# Fitting a helical minibinder to an NHL repeat protein

A surface that mixes aromatic rings, positive charges and exposed backbone poses a chemical problem. A binder has to cover the nonpolar parts while compensating the polar groups for the water it displaces. The target here, a bacterial NHL repeat containing protein, presented such a surface, built mostly from loops.

Target sequence: MKRYVSAVLCCLVMGVATHARAADTIKFKFLNAVYLDVKGAPLYSPEGVVCAGKSSVVVADSGNGRLVKYQLTNDELKDGIEIKAAQISYPIRVAANTKGELFVLDGKTRKVVRLAADGTFLGYLDPQNVPEPSAFVARSLATDKGDNLYLLDILGERVLILDPAGKFLRQIPFPKGYGFFSDLNVDQRGNILVLDSVKGEVIKAAKDAAAFQTLATGLQAYLYFSVSIETDNQGRIFLLDQNDNAVILLGQDGSFQGRYLGMGWKGGQLYYPSQACVTESGDFVIADRNNNRLQLFKIQ

Starting minibinder, 71 residues: DEEERLTRRIMERVREQSGGAGDNEALSEAAQDFIVRNLRQAIDTDADEERAVDRLTLIALELIDDLAHAL

Backbone model:
């Protein structure tokens, strides 16, 4: 009996999930890549990226100690404008609020630099009224629709949440027995998702929850070292495997849906991808670090 | 024992690859605590011992890098 006939019988008993798996329902269609700013200066080892507003994409051009702001028009990233500040030496993550203010995590100083939408330096983030320990070491950061700032504080072992003025709102401690939290994301509903790259887990705190609950487990089967967690407006979860050069899709319930892309330098291939973001229109942007580029994909 | 042997092996790699940061006592202690806490699960869930060692080495270097620039 051929496997297909056996699979059909199995699907009648257990459903047809093995042939209609969600992993076959999407495609990453390569649209374009950008390597340069408008003056022809190349990107170098970009580690961070944020999708800001409807059509702006800001890359942390880490190896050049700057940001570059691209426009998304007609399925193309283009017109990259440099944003440079003396206080930025090796940016690794960037977040944006609804007013276009940028929060730049610098990998050398571990300070968060605040910039106005026009790139004007506004000061360092100086959190107020933070419970002990007052010091923090952020590995990642995100904003929500209320312009609150979320810090993945690996020193204090917590997610630290600040209001738009930088004052303490609340914190959520890391669960006991955690492995290594590599990234966080705040989804459209205000849920906090945190990626544990050692335990192979995604944990979630609903808006206003005091603790994390496990959403996904067993991710070691699909991942070597994931450094980025992103969500779209459907609640799908995207993980980047930095060292095995792939994108992992999870459903909103945390179930594994597929592994996409692979290592290479061609369009649609990755080399040491470091962060992604999802645009308002649902397109996918990847900071493809060791290819010194951003790539834009349409998710179909 | 095997866990002590593997912990020493990983710490030696971290020290070699950290560009001197692994010689800092506080950073070395943080990396060792991370490895001890996670070694059993990594051995049990990775494809083999060598993959577990390589992956924990990689992540310990990330931890040291995160902390070294703040200290």
């Amino acid at each position: 009996m051929k496997r297909y006939v056996s699979a059909v019988l199995c699907c009648l008993v257990m459903g047809v999930a093995t042939h209609a798996r969600a992993a076959d329902t999407i495609k990453f269609k390569f649209l374009n890549a950008v390597y340069l700013d408008v003056k022809g200066a190349p990107l170098y080892s970009p580690e961070g990226v944020v999708c800001a507003g409807k059509s702006s994409v800001v890359v942390a051009d880490s190896g050049n100690g700057r940001l570059v702001k691209y426009q998304l028009t007609n399925d193309e990233l283009k017109d990259g404008i440099e944003i440079k500040a003396a206080q930025i030496s090796y940016p690794i993550r960037v977040a944006a609020n609804t007013k276009g203010e940028l929060f730049v995590l610098d990998g050398k100083t571990r300070k968060v630099v605040r910039l106005a939408a026009d790139g004007t330096f506004l000061g360092y983030l100086d959190p107020q009224n933070v419970p002990e320990p007052s010091a923090f070491v952020a590995r990642s950061l995100a904003t929500d629709k209320g312009d609150n700032l979320y810090l993945l504080d690996i020193l204090g072992e917590r997610v630290l949440i600040l209001d738009p003025a930088g004052k303490f709102l609340r914190q959520i401690p890391f669960p006991k027995g955690y492995g290594f939290f590599s990234d966080l994301n705040v989804d459209q509903r205000g849920n906090i998702l945190v990626l544990d790259s050692v335990k192979g887990e995604v944990i979630k705190a609903a808006k206003d929850a005091a603790a994390f609950q496990t959403l996904a487990t067993g991710l070691q089967a699909y991942l070597y070292f994931s450094v980025s967690i992103e969500t779209d407006n459907q609640g799908r979860i995207f993980l980047l495997d930095q060292n095995d050069n792939a994108v992992i899709l999870l459903g909103q319930d945390g179930s594994f849906q597929g592994r996409y892309l692979g290592m290479g330098w061609k369009g649609g291939q990755l080399y040491y991808p470091s962060q992604a973001c999802v645009t308002e229109s649902g397109d996918f942007v990847i900071a493809d670090r060791n290819n010194n580029r951003l790539q834009l994909f349409k998710i179909q | 024992d095997e866990e002590e042997r593997l912990t020493r092996r990983i710490m030696e790699r971290v020290r070699e690859q950290s560009g001197g940061a692994g010689d800092n006592e506080a950073l070395s202690e943080a990396a060792q605590d991370f490895i001890v806490r996670n070694l059993r699960q990594a051995i049990d869930t990775d494809a083999d011992e060598e993959r577990a060692v390589d992956r924990l080495t990689l992540i310990a270097l990330e931890l040291i890098d995160d902390l070294a620039h703040a200290l």

Every structure and every effect on binding described here came from computation rather than experiment.

The starting design met the target with its second and third helices. Binder residues F34, L58, I59 and L63 covered a nonpolar patch formed by target F180, V198 and F225. Binder R37, R51 and R55 donated hydrogen bonds to the target's backbone. Farther along helix 3, the acidic E62, D65 and D66 formed salt bridges with the target's arginine pair, R110 and R139. This design served as the initial running best.

## D54->E

The replacement D54->E in helix 3 gave a predicted loss of binding. The aspartate had only grazed target Y224, and glutamate, with the same charge and an extra methylene, did no more. Meanwhile binder L58 lost its contact with target F225. The longer side chain may have disturbed nearby packing without adding an interaction of its own. The starting design was kept.

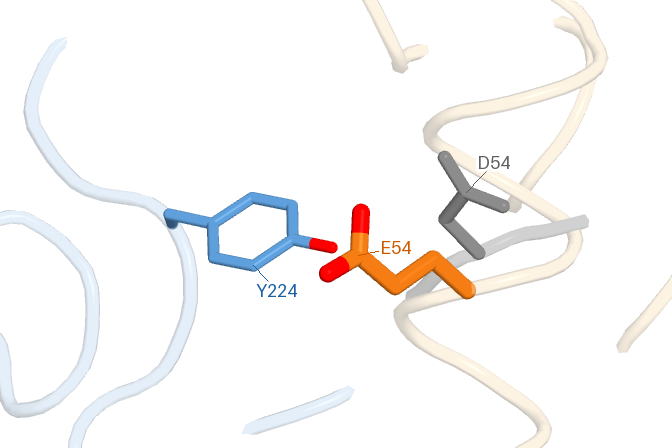
D54->E beside target Y224, with the old side chain in gray, the new one in orange and target residues in blue. Dashes in these pictures mark polar contacts in a single prediction; the description keeps to bonds found in a majority of the models.

## R55->Y/L58->M

With R55->Y/L58->M, both in helix 3, predicted affinity was lower. R55 had hydrogen-bonded to the backbone of target S197 and V198 while lying against Y224. Tyrosine rested on V198, Y224 and F225 but made no such bonds. At position 58, leucine had touched target F225, whereas methionine met V5 and L9 near the target's N terminus.

The binder also shifted. It picked up contacts with target Y178, Q220 and L155, but R51 lost its hold on target L223 and Y224, and E62 its salt bridge with R139. The new packing apparently did not repay the lost polar interactions, and the mutant was dropped.

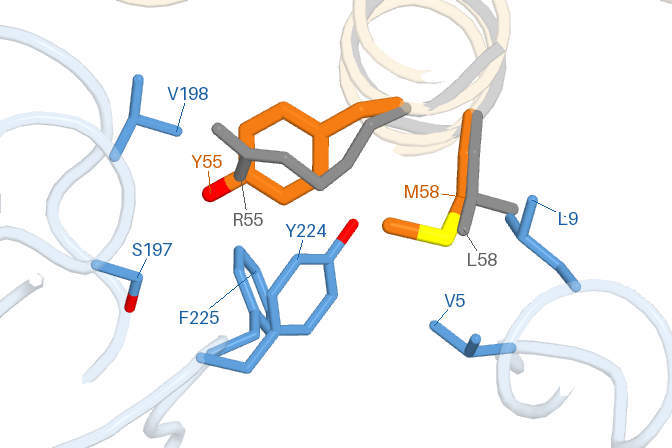
R55->Y/L58->M with target V5, L9, S197, V198, Y224 and F225, the old binder overlaid on the new pose.

## N38->F/L56->V

The mutant N38->F/L56->V was far less likely to bind, by the model. N38 in helix 2 had sat against target V198, which L56 in helix 3 only brushed. The mutant could not be placed reliably, so its contacts were unknown. A phenyl ring might have crowded the space beside V198, and β-branched valine suits a helix less well than leucine, but the two effects could not be separated. Neither replacement was retained.

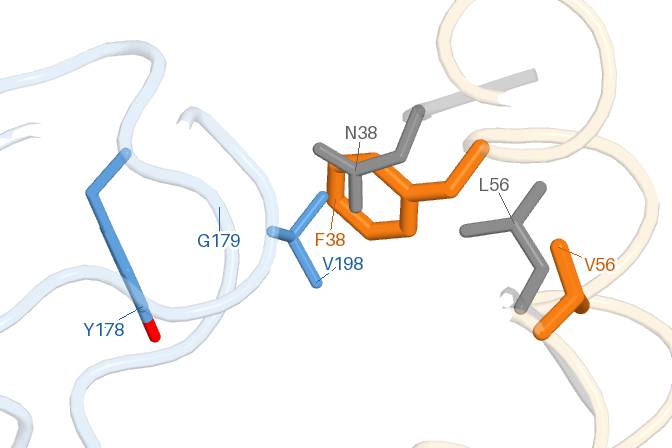
N38->F/L56->V near target Y178, G179 and V198.

## L63->V/D65->H

A large predicted loss followed L63->V/D65->H in helix 3, and the mutant was set aside. L63 had leaned on target F180, and D65 had paired with target R110. No trustworthy complex emerged. Valine has a shorter reach than leucine and histidine lacks a negative charge, so either interaction, or both, could have suffered.

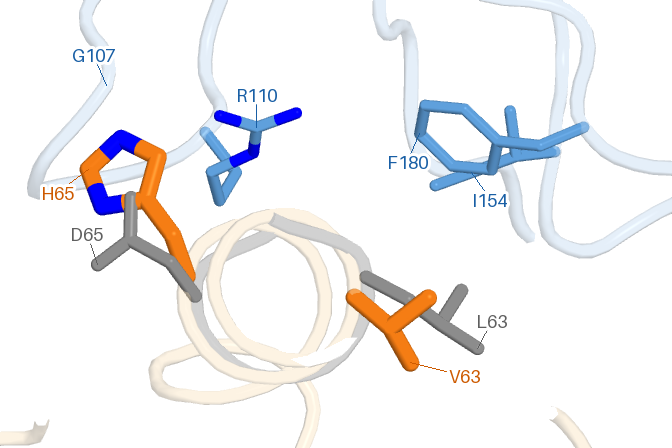
L63->V/D65->H with target G107, R110, I154 and F180.

## R55->N

Predicted binding was much weaker with R55->N. Asparagine hydrogen-bonded to the backbone of target Y224 and touched F225, but arginine's bonds to S197 and V198 were gone. Arginine carries several hydrogen-bond donors at the end of a long chain, and a short amide probably could not span the same distance. R55 stayed.

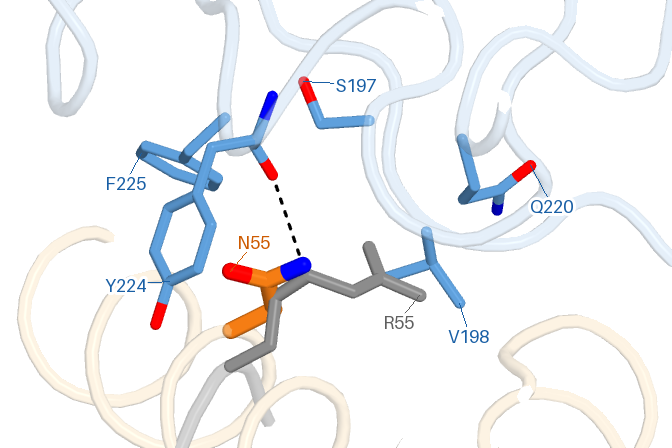
R55->N among target S197, V198, Q220, Y224 and F225.

## A70->G

A70->G, near the end of helix 3, left predicted affinity essentially unchanged. Alanine had made only glancing contact with target V137. Glycine lay just as loosely by V137 and R110, while binder L71 gained a contact with target L155. The methyl group seemed to contribute little at this edge, and the running best remained the starting design.

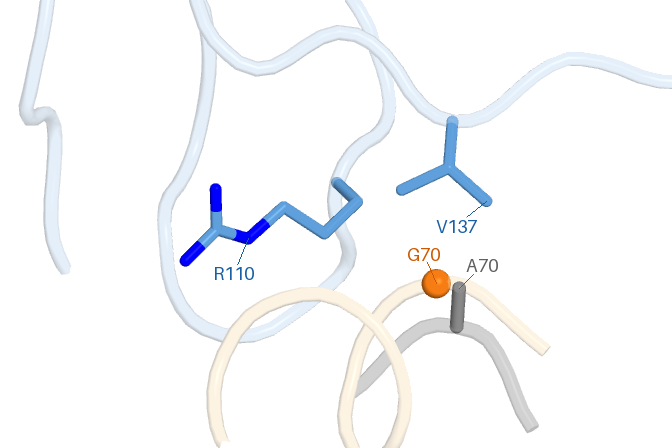
A70->G beside target R110 and V137.

## E62->A

Predicted affinity fell sharply with E62->A. From helix 3, glutamate had formed a salt bridge with target R139 and lain against F225. The alanine mutant had no dependable placement and was discarded. Because alanine removes both the charge and most of the side chain, this result could not show which of the two mattered.

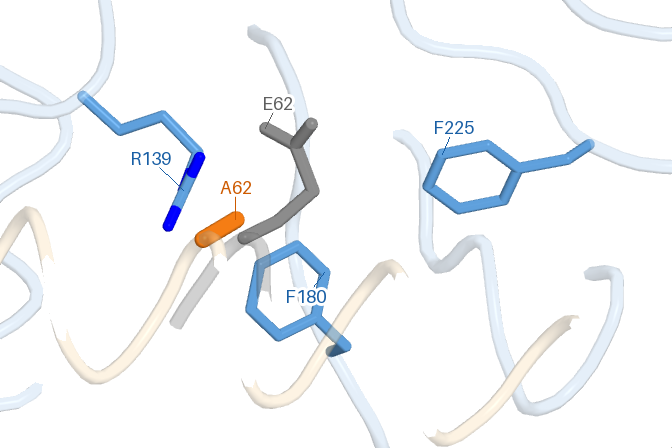
E62->A with target R139, F180 and F225.

## R55->Y

On its own, R55->Y produced a large predicted loss and was not kept. The binding arrangement became uncertain, plausibly because a rigid phenol could not reproduce arginine's bonds to the backbone of target S197 and V198. The same replacement had cost less alongside L58->M, suggesting that methionine had softened the loss, perhaps by supporting the shifted pose.

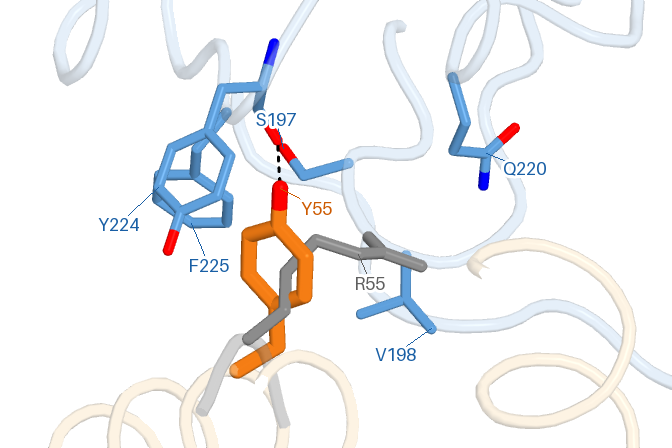
R55->Y among target S197, V198, Q220, Y224 and F225.

## D54->P/I59->M

By the model, D54->P/I59->M made the design much less likely to bind. D54 had been marginal to the interface, whereas I59 had nestled among target F180, V198 and F225. No convincing complex was obtained. Proline lacks the backbone NH that a helix uses for hydrogen bonding and could have distorted helix 3, although methionine might also have fitted the patch poorly. Both original residues stayed.

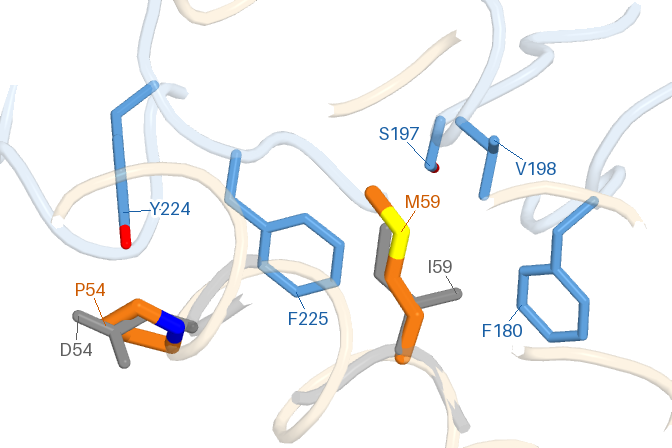
D54->P/I59->M with target F180, S197, V198, Y224 and F225.

## R55->W

R55->W also weakened predicted binding greatly, leaving no reliable model of the complex. Tryptophan offers a broad ring but only one side-chain donor, rigidly held. Together with the asparagine and tyrosine mutants, this suggested that the target backbone at S197 and V198 called for arginine's combination of reach and donors. Arginine was again retained.

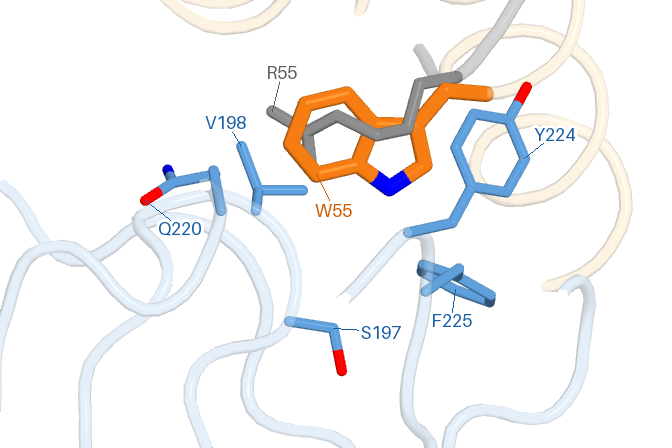
R55->W among target S197, V198, Q220, Y224 and F225.

## E62->Q/L67->Y

For E62->Q/L67->Y in helix 3, predicted affinity was far lower. Glutamine kept roughly the shape of glutamate but removed the charge facing target R139. Tyrosine put a larger, partly polar group where leucine had touched target I154. With no credible placement and two simultaneous changes, the cause remained open. The mutant was abandoned.

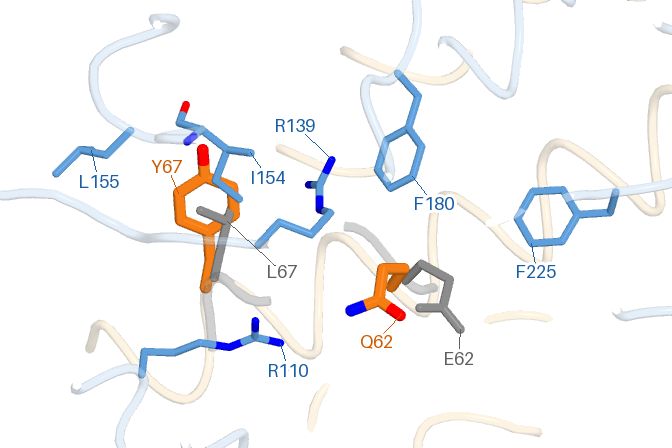
E62->Q/L67->Y with target R110, R139, I154, L155, F180 and F225.

## D66->W/A70->I

The pair D66->W/A70->I brought a steep predicted loss and was not carried forward. D66 in helix 3 had bridged target R110 and R139 and touched I154, while A70 had skimmed V137. The mutant's contacts could not be established. Putting a bulky neutral ring in place of the carboxylate shared by those arginines was a plausible cause, though the larger residue at position 70 may have contributed.

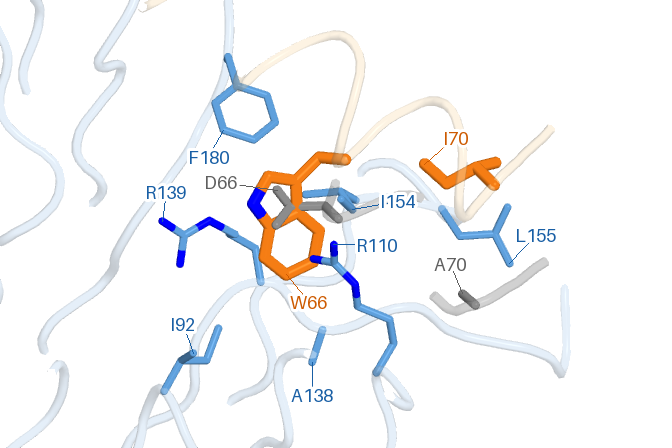
D66->W/A70->I with target I92, R110, A138, R139, I154, L155 and F180.

## D65->Y

Binding was predicted to be weaker with D65->Y. Tyrosine lay against target G107 and R110 and hydrogen-bonded to the G107 backbone, but the aspartate's salt bridge with R110 disappeared. In this design, the charge pair seemed worth more than the contacts that replaced it. The starting design was still the running best.

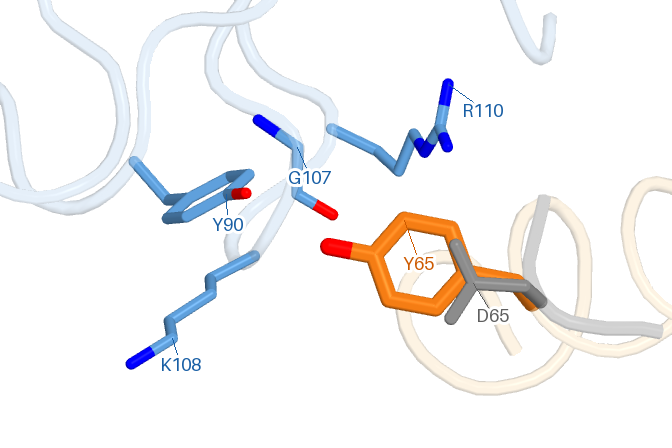
D65->Y with target Y90, G107, K108 and R110.

## A68->K

A68->K, late in helix 3, gave a predicted gain. Alanine had made no consistent contact, and lysine only lightly touched target G107 and K108. Around it, binder L67 gained packing against target V137 and L155, while H69 no longer rested against K108. Lysine's own contacts hardly explained the gain, which may have come from a small resettling of the helix end. This mutant became the running best.

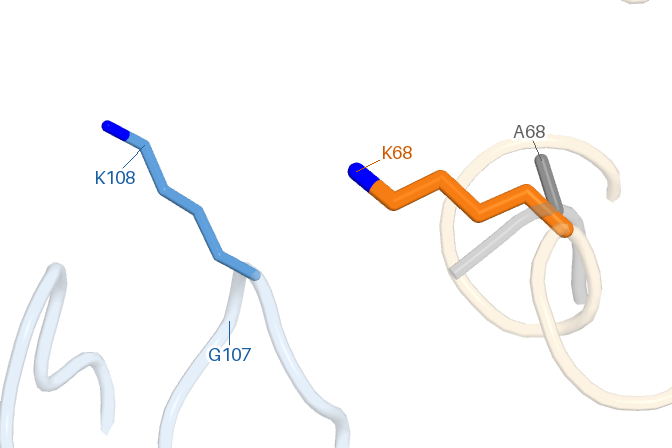
A68->K beside target G107 and K108.

## E62->M/H69->N

Added to the K68 design, E62->M/H69->N raised predicted affinity further. Methionine gave up the salt bridge with target R139 but packed against that residue, F180, F225 and V227. Its long, flexible, nonpolar chain plausibly suited this border between an arginine and the aromatic patch. A charge at position 62 was therefore dispensable in this setting, and the earlier alanine may have lacked bulk.

In the running best, H69 had hydrogen-bonded to the backbone of target K108 and touched T109, whereas asparagine bonded to the backbone of both. Binder I59 gained contact with target S197, and K68 settled against K108. Binder R55 lost its interactions with Y224, and D66 its packing against R139, though that salt bridge survived. Neither replacement was tested alone, so the gain belonged to the pair, and both were kept.

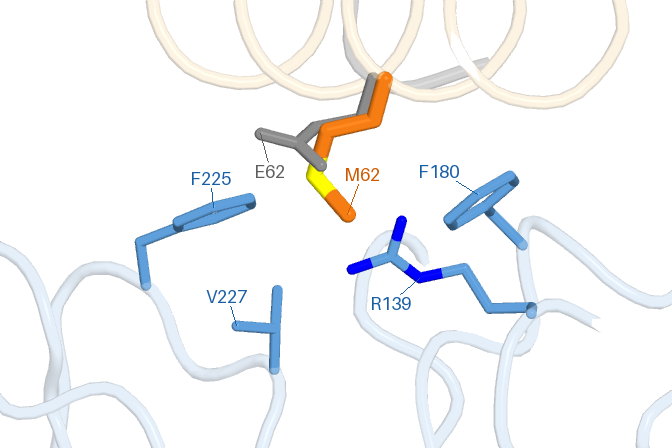
E62->M with target R139, F180, F225 and V227.

## The final design

The best design overall carried E62->M/A68->K/H69->N. Its predicted binding was much stronger than that of the start, and its interface was modelled with confidence.

Final sequence: DEEERLTRRIMERVREQSGGAGDNEALSEAAQDFIVRNLRQAIDTDADEERAVDRLTLIALMLIDDLKNAL

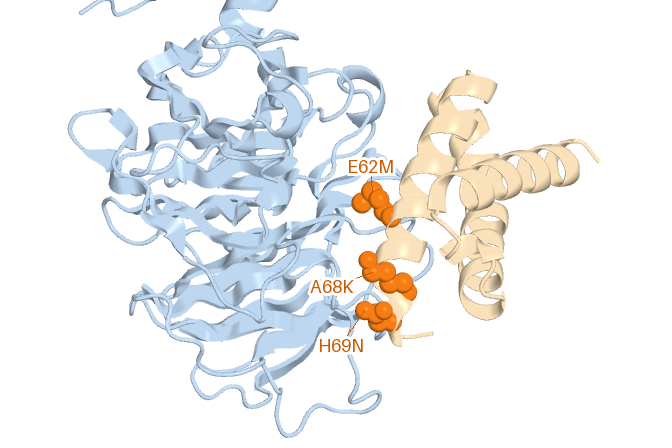
The final complex, with the target in pale blue, the binder in pale orange and the side chains that differ from the start as orange spheres.

## What this target wants from a binder

The predictions favored a nonpolar center with polar anchors around it. Binder F34, L58, I59, M62 and L63 covered the target patch around F180, V198 and F225, although only position 62 among them was varied alone. The clearest preference was for arginine at 55, reaching the backbone of target S197 and V198. Binder R37 and R51 made further backbone bonds but were never replaced.

Near the target's arginines, the models favored keeping aspartate at 66, where it paired with R110 and R139, though it was only changed in a double mutant. Aspartate at 65 was preferred to tyrosine, even if its salt bridge was not evident in the final complex. At the helix end, lysine at 68 and asparagine at 69 engaged the backbone of target G107, K108 and T109, with asparagine supported only in combination with M62.

The predictions argued against short or aromatic residues at 55, alanine at 62, and glutamate at 54, and less directly against proline in helix 3. Trading a polar anchor for an aromatic ring was consistently disfavored, whereas a flexible nonpolar chain was accommodated where it could extend the central patch.